The target is thioredoxin from Acinetobacter: MNTVTEYNENNFQDFEHHSGLAVIRFYAHWCTPCVQSKPTFIRLAQQSSNNIKFGQVNIDQSPILTQRYQIYGLPSILFFDHGQIVKRMTGLLTLQQYIQTLEQLELRSEVDSNLNDHQA

The starting nanobody, numbered sequentially along its chain, is: EVQLVESGGGVVQPGGSLRLSCAASGFTFGDYAMYWYRQAAGIERELIASIDTVGITYYVDSVKGRFTISRDNSENTMYLQMNSLRAEDTGLYYCAKLKVEYTPNVVRFLPGGRVWGQGTLVTVSS

Backbone model:
Amino acid sequence: MNTVTEYNENNFQDFEHHSGLAVIRFYAHWCTPCVQSKPTFIRLAQQSSNNIKFGQVNIDQSPILTQRYQIYGLPSILFFDHGQIVKRMTGLLTLQQYIQTLEQLELRSEVDSNLNDHQA
Amino acid sequence: EVQLVESGGGVVQPGGSLRLSCAASGFTFGDYAMYWYRQAAGIERELIASIDTVGITYYVDSVKGRFTISRDNSENTMYLQMNSLRAEDTGLYYCAKLKVEYTPNVVRFLPGGRVWGQGTLVTVSS
């Protein structure tokens, strides 16, 4: 079962080095929509491919990461592909919005891989 | 004008207790999460506890189980009950309010960061 890993400034390189799709939420315990949205994010992780990495960052414990990724609202959801941000969304998302976004990113990744295959 | 005024600091022996208060004015207190920070000499302020509008609390590990944050919205006051105090708890304690806009779907950060009180000093020494 896919799990949501807690990241901070000491272990975030493990998230950045993931070679596929990864999804991370920035949150705070005092953020009511963050609390409301957590079960949905966990459900997404549980039903997603084990190839997709899921994580979260508490902004109060990781101010450098929060500034580096320019987090100006909570919750913030960042989608990574091969360590690069490819999508960001802010606020409450439904499970269907998460699924649609991941499906679009998976299709984009497959197209990019096929284009790279013609390189000698 | 938003104001936060801390009180209740003092000198206490290790193992002792103090109760800090943060009196708030100039905003609708019950609509905002509130925070306690502390600053030891030579160190940046650190968040130690928070309480949101529905009573969900957060504590850093070093104070968990010893400190209790609470709020009384009818008195526009936040409290920090500090028990089993240790020498490393010595510092200047600040209450804070983030400058944010709450909506049902998102909490947006506003320019200017945080509103701080003036701080109240806690000294734990034998």

All structures and effects on binding here are a model's predictions, plausible but unmeasured.

Problem: T103, in the binder's CDR3 loop, only grazes target P33. Would the T103→S variant bind less well than the starting design?

Solution: No, it is predicted to bind about as well. Serine grazes P33 too, so threonine's extra methyl group seems to add little. We keep threonine.

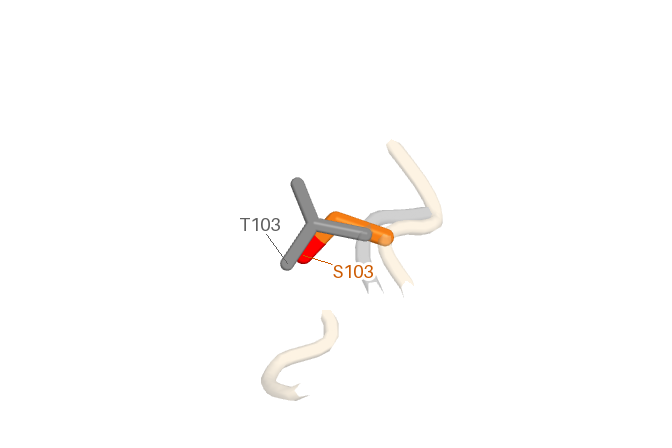
T103→S, with the old side chain gray and the new one orange; target residues, blue in close-ups, are too distant to appear here. Here and below, any dashes link polar atoms that lie close in one sampled model; some don't hold up in repeat predictions, and the text doesn't count them.

Problem: Binder T53, in CDR2, has no lasting contact with the target. In which direction does T53→P push binding?

Solution: Upward, in the model. Proline rests against target W30, and its nonpolar ring probably suits the flat indole better than a hydroxyl-bearing side chain does. This variant becomes the parent sequence, the best design so far, on which the next step builds.

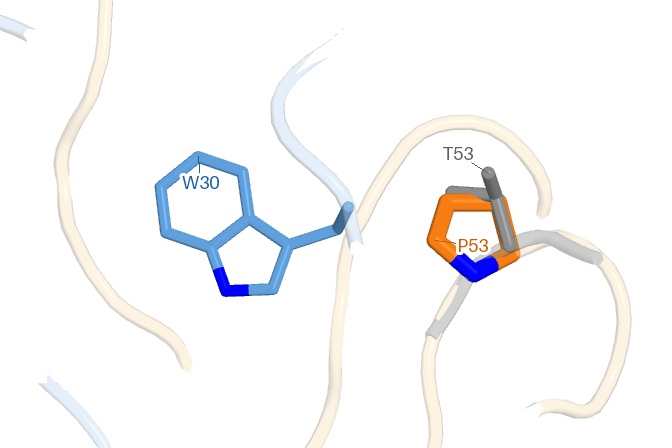
T53→P beside target W30, with the old binder laid onto the new pose.

Problem: The binder's CDR2 residue Y58 touches target Q61. Its CDR3 residue F109 nestles among target I59, I71, Y72 and L74, making a backbone hydrogen bond with Y72. How do Y58→T and F109→P change affinity?

Solution: They probably lower it sharply, and the model finds no reliable binding pose. Proline lacks an amide hydrogen and may disrupt the backbone pairing, but two aromatic rings also vanish, so the cause is unclear. The parent sequence stays.

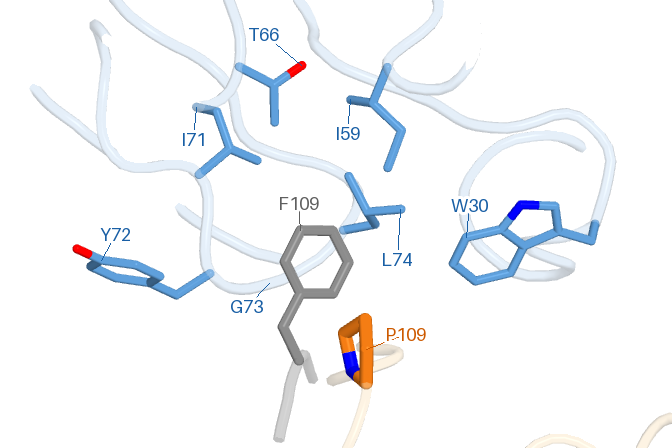
F109→P among target I59, I71, Y72 and L74.

Problem: Binder T103 still skims target P33. With P53 now in the binder, does T103→S improve complementarity?

Solution: No, predicted binding is essentially unchanged. Serine makes the same faint contact, and again we keep threonine.

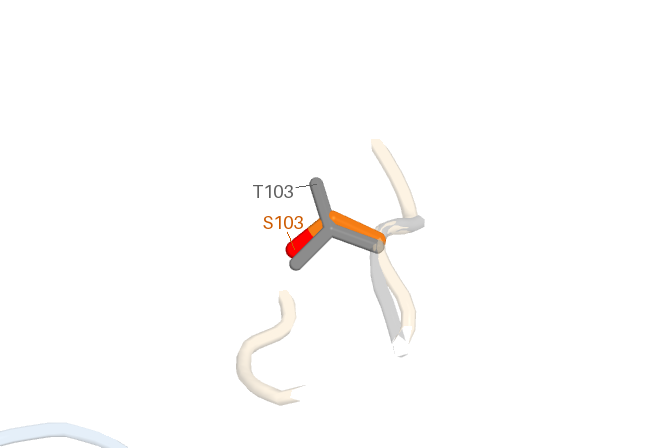
T103→S, with no target residue near enough to draw.

Problem: Binder F29, in CDR1, makes no consistent contact, while binder F109 lies against target I59, I71, Y72 and L74. Would a variant with F29→L and F109→I bind less well than the parent sequence?

Solution: No, about as well, by prediction. Isoleucine retains the backbone bond and packing with Y72 but loses the other contacts, suggesting that the ring is dispensable. Neither substitution is carried forward.

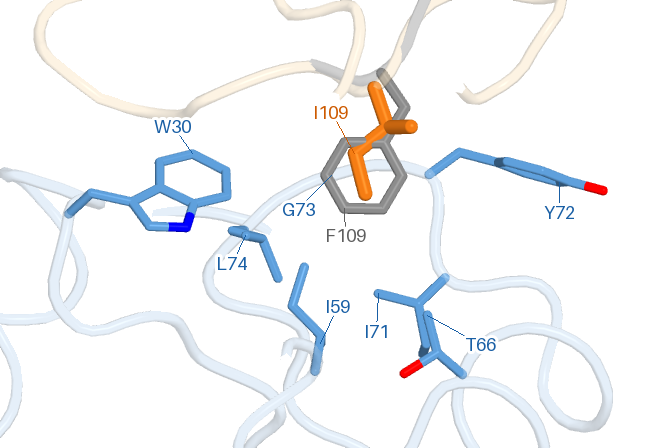
F109→I among target I59, I71, Y72 and L74.

Problem: Binder D52, in CDR2, touches target W30. Binder V107, in CDR3, fits against target W30, C31 and P33 and pairs backbones with L74. Which way do D52→F and V107→S push binding?

Solution: Steeply downward in the prediction, leaving no trustworthy pose. Serine may be too small and polar for this hydrophobic patch, or phenylalanine may crowd W30. We drop both.

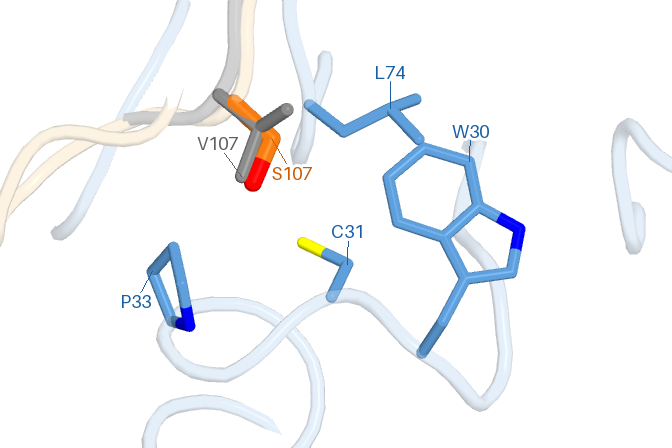
V107→S beside target W30, C31, P33 and L74.

Problem: Binder V107 occupies that same patch, whereas R114, further along CDR3, has no stable target contact. How do V107→I and R114→T change affinity?

Solution: They probably lower it greatly, and no convincing complex emerges. The space around valine may not admit another carbon, or arginine may support the loop indirectly. The parent sequence stands.

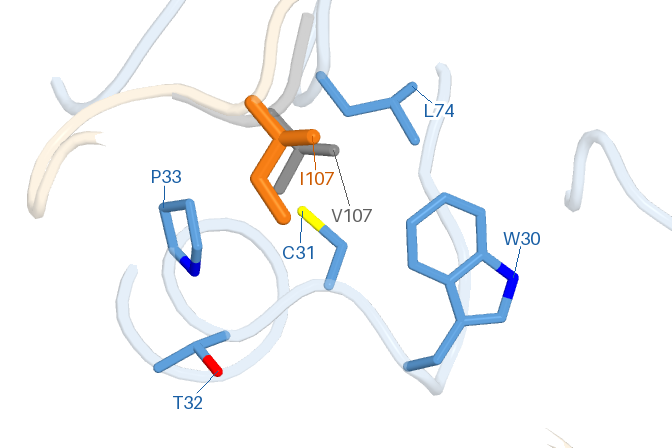
V107→I beside target W30, C31, T32, P33 and L74.

Problem: Binder Y58 meets target Q61, and binder V106, in CDR3, lies over target G73 and G91. Do Y58→A and V106→K improve complementarity?

Solution: No, predicted binding is far worse, and the binder's placement becomes uncertain. Glycines expose a flat stretch of backbone that may suit compact valine better than long, charged lysine, though losing the tyrosine could matter as much. Neither is kept.

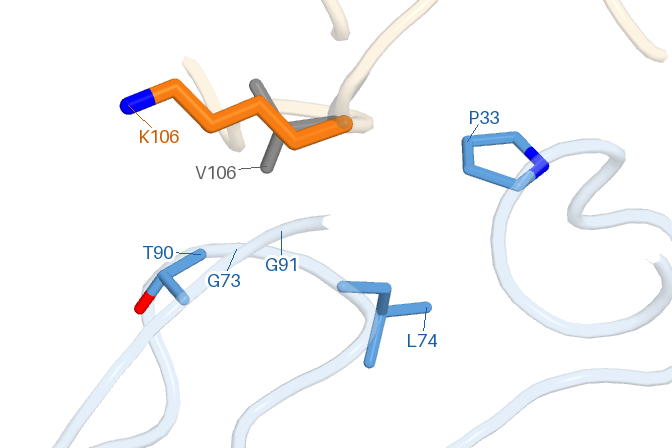
V106→K near target G73, L74, T90 and G91.

Problem: Binder Y35, in CDR1, hydrogen-bonds to target W30 and D60, and binder F109 sits among target I59, I71, Y72 and L74. Would a variant with Y35→G and F109→Y bind less well than the parent sequence?

Solution: Yes, far less well in the model, which cannot settle on a pose. Glycine has no side chain to make those bonds, and the new hydroxyl at 109 may sit poorly among nonpolar neighbours. We discard the pair.

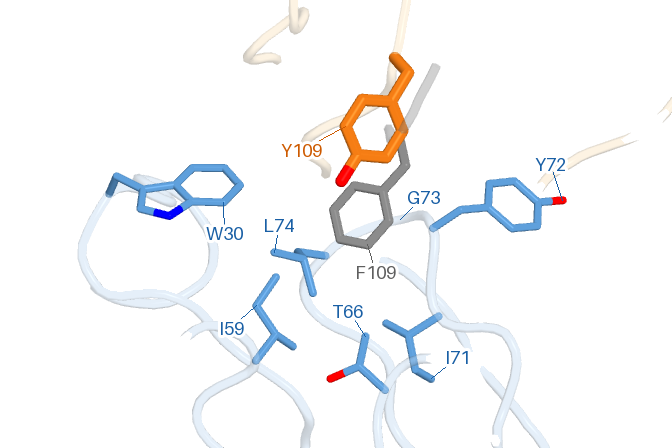
F109→Y among target I59, I71, Y72 and L74.

Problem: Binder D52 and V107 both touch target W30, with the valine also reaching C31 and P33. In which direction do D52→W and V107→A push binding?

Solution: Far downward, by prediction, with no dependable pose. Alanine is nonpolar, so polarity at 107 cannot explain this loss. Too little bulk there or too much at 52 could, and we keep the parent sequence.

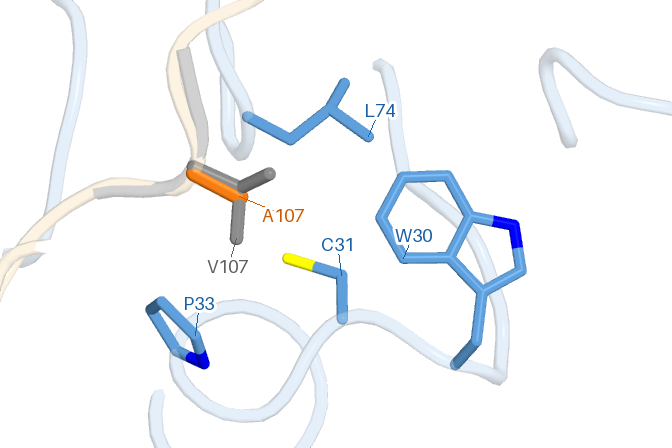
V107→A beside target W30, C31, P33 and L74.

Problem: Binder Y35 bonds to target W30 and D60, while binder F109 covers the patch around target Y72. How do Y35→N and F109→Y change affinity?

Solution: They probably lower it severely, and the pose is again unresolved. Asparagine can hydrogen-bond but may be too short to reach. Since both Y35 variants also carry F109→Y, we cannot separate the effects. Neither substitution stays.

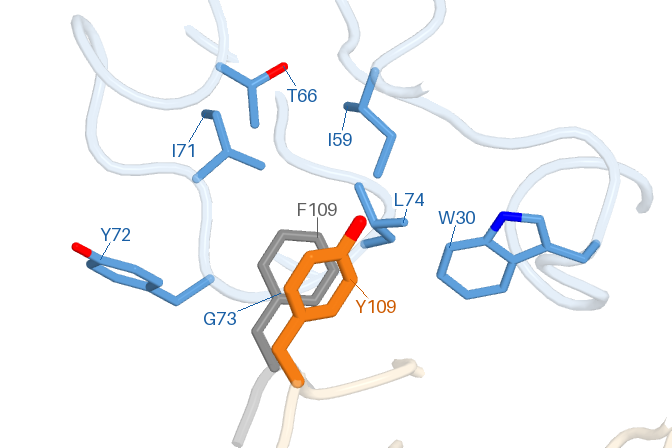
F109→Y near target W30, I59, I71, Y72 and L74.

Problem: In the binder's CDR3, Y102 leans on target W30, and N105 touches target L92 and hydrogen-bonds to it, backbone to backbone. Do Y102→E and N105→F improve complementarity?

Solution: Yes, predicted binding improves greatly, giving a new parent sequence. F105 keeps both interactions with L92, while E102 has no regular contact. Elsewhere, binder T57 gains a backbone hydrogen bond to target Q61 and binder Y58 reaches target P63, while binder V106 and F109 release target G73 and I59, respectively. Phenylalanine is plausibly a better partner for leucine than polar asparagine, but either substitution could drive the gain.

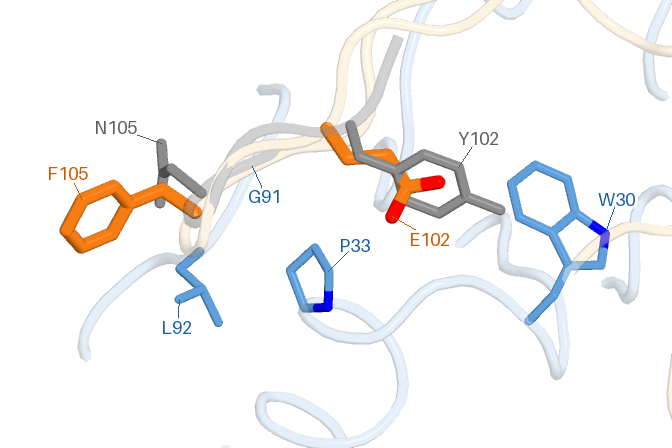
N105→F and Y102→E with target W30, P33, G91 and L92.

Problem: Binder Y58 now spans target Q61 and P63. Would the Y58→R variant bind less well than the parent sequence?

Solution: Yes, it is expected to bind far less well. Arginine only brushes Q61. Binder T57 loses its bond to Q61 and the binder's framework L47 leaves P63, although binder F109 regains target I59. Tyrosine's flat ring apparently seats this side of the interface as a flexible, charged chain cannot, and it stays.

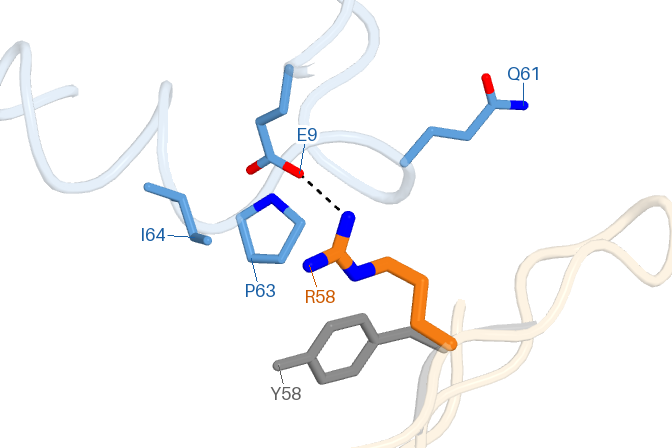
Y58→R with target E9, Q61, P63 and I64, the old binder laid onto the new pose.

Problem: Binder A33, in CDR1, and P53, in CDR2, both touch target W30. Which way do A33→W and P53→M push binding?

Solution: Strongly downward, as computed. Both new residues contact W30, and the tryptophan adds target D60, yet binder T57 loses its bond to target Q61. The added bulk may shift CDR2 out of place. We drop both.

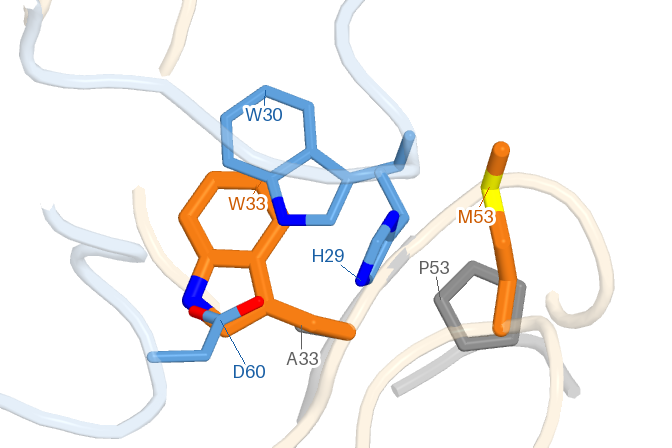
A33→W and P53→M beside target H29, W30 and D60.

Problem: Binder P104, in CDR3, lightly brushes target P33, Q36 and L92. How does P104→E change affinity?

Solution: It probably leaves it unchanged. Glutamate makes the same glancing contacts, suggesting a peripheral position that tolerates charge. The parent sequence keeps proline.

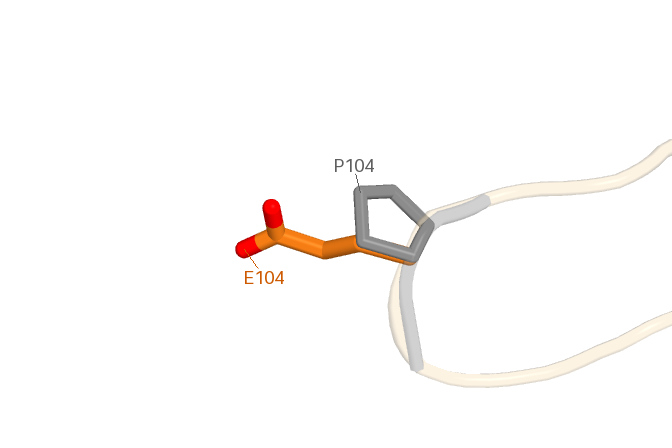
P104→E, with no target residue near enough to draw.

Problem: Binder V54, in CDR2, has no persistent contact, while binder F109 touches target I71, Y72 and L74. Do V54→L and F109→I improve complementarity?

Solution: Yes, modelled binding improves, and both enter the parent sequence. L54 reaches target H29, I109 keeps only the backbone bond with Y72, and binder V106 recovers target G73. F109→I was earlier part of a neutral pair, so leucine's longer reach is a tempting explanation, but it is never tested alone.

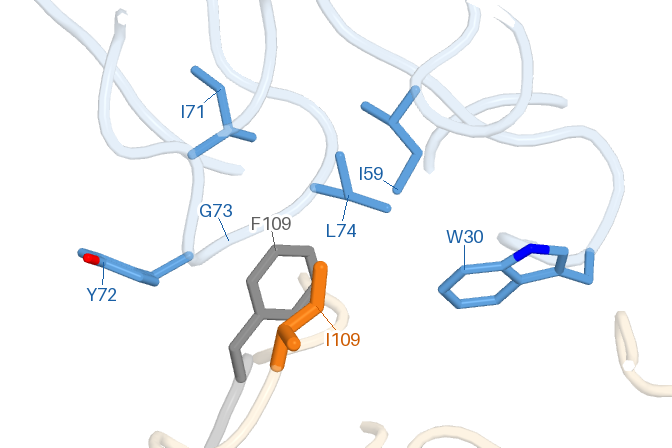
F109→I near target I71, Y72 and L74.

Problem: Binder T103 grazes target P33, and binder I109 holds target Y72 through its backbone. Would a variant with T103→H and I109→M bind less well than the parent sequence?

Solution: Yes, less well, by prediction. Histidine still only grazes P33, while methionine keeps the backbone bond and adds packing against target I71, Y72 and L74. These contacts do not explain the decline. Neither is kept.

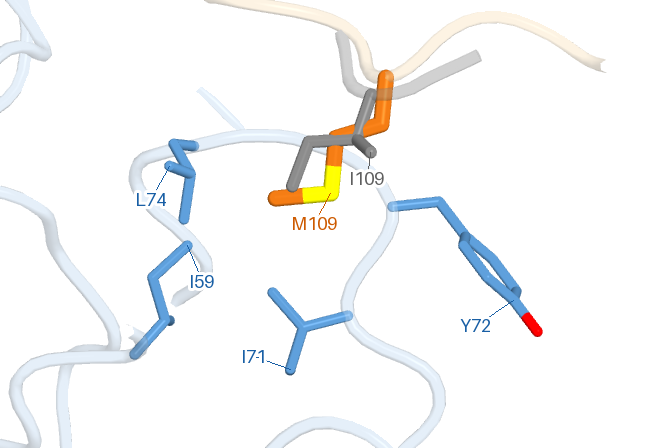
I109→M among target I59, I71, Y72 and L74.

Problem: Binder A33 now only skims target W30 and D60, as binder P104 does target P33, Q36 and L92. In which direction do A33→L and P104→F push binding?

Solution: Sharply downward in the model. L33 presses on W30 and F104 on L92. Binder Y37 and L47 engage target D60, and binder E102 bonds to target T32. However, binder L47, P53 and L54 lose target P63, W30 and H29, respectively. The larger side chains seem to tilt the binder off more useful contacts, and the parent sequence stays.

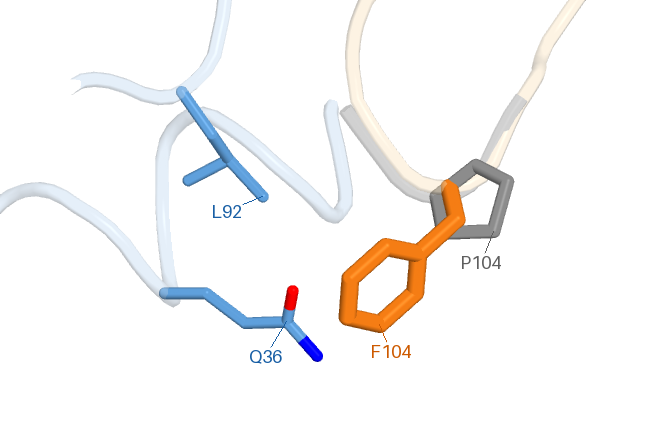
P104→F beside target Q36 and L92.

The best design carries T53→P, V54→L, Y102→E, N105→F and F109→I, and is predicted to bind far better than the start, in a well-defined pose. Its sequence is: EVQLVESGGGVVQPGGSLRLSCAASGFTFGDYAMYWYRQAAGIERELIASIDPLGITYYVDSVKGRFTISRDNSENTMYLQMNSLRAEDTGLYYCAKLKVEETPFVVRILPGGRVWGQGTLVTVSS

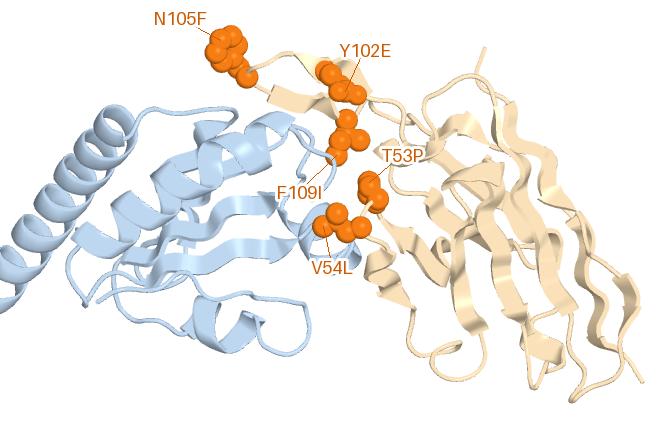
The final complex, with the target pale blue, the binder pale orange and side chains that differ from the start as orange spheres.

For this target, the predictions favor a CDR3 whose backbone at 105, 107 and 109 pairs with target L92, L74 and Y72. Its preferred side chains are nonpolar: phenylalanine at 105, compact valines at 106 and 107, and isoleucine or phenylalanine at 109. Binder P53, L98, V100 and V107 give target W30 a hydrophobic surround, and binder L54 reaches target H29. The binder's tyrosines appear worth keeping, Y35 for its bond to target D60 and, most clearly, Y58 for its fit against target Q61 and P63, supported by binder T57 and L47.

The predictions tolerate serine at binder position 103 and glutamate at 104, but disfavor replacing Y58. On the weaker evidence of paired substitutions, they also disfavor bulk at 33 or 52, losing Y35, lysine at 106, resizing V107, and proline, tyrosine or methionine at 109. Added contacts alone are no guide, since bigger side chains can cost the ones already in place.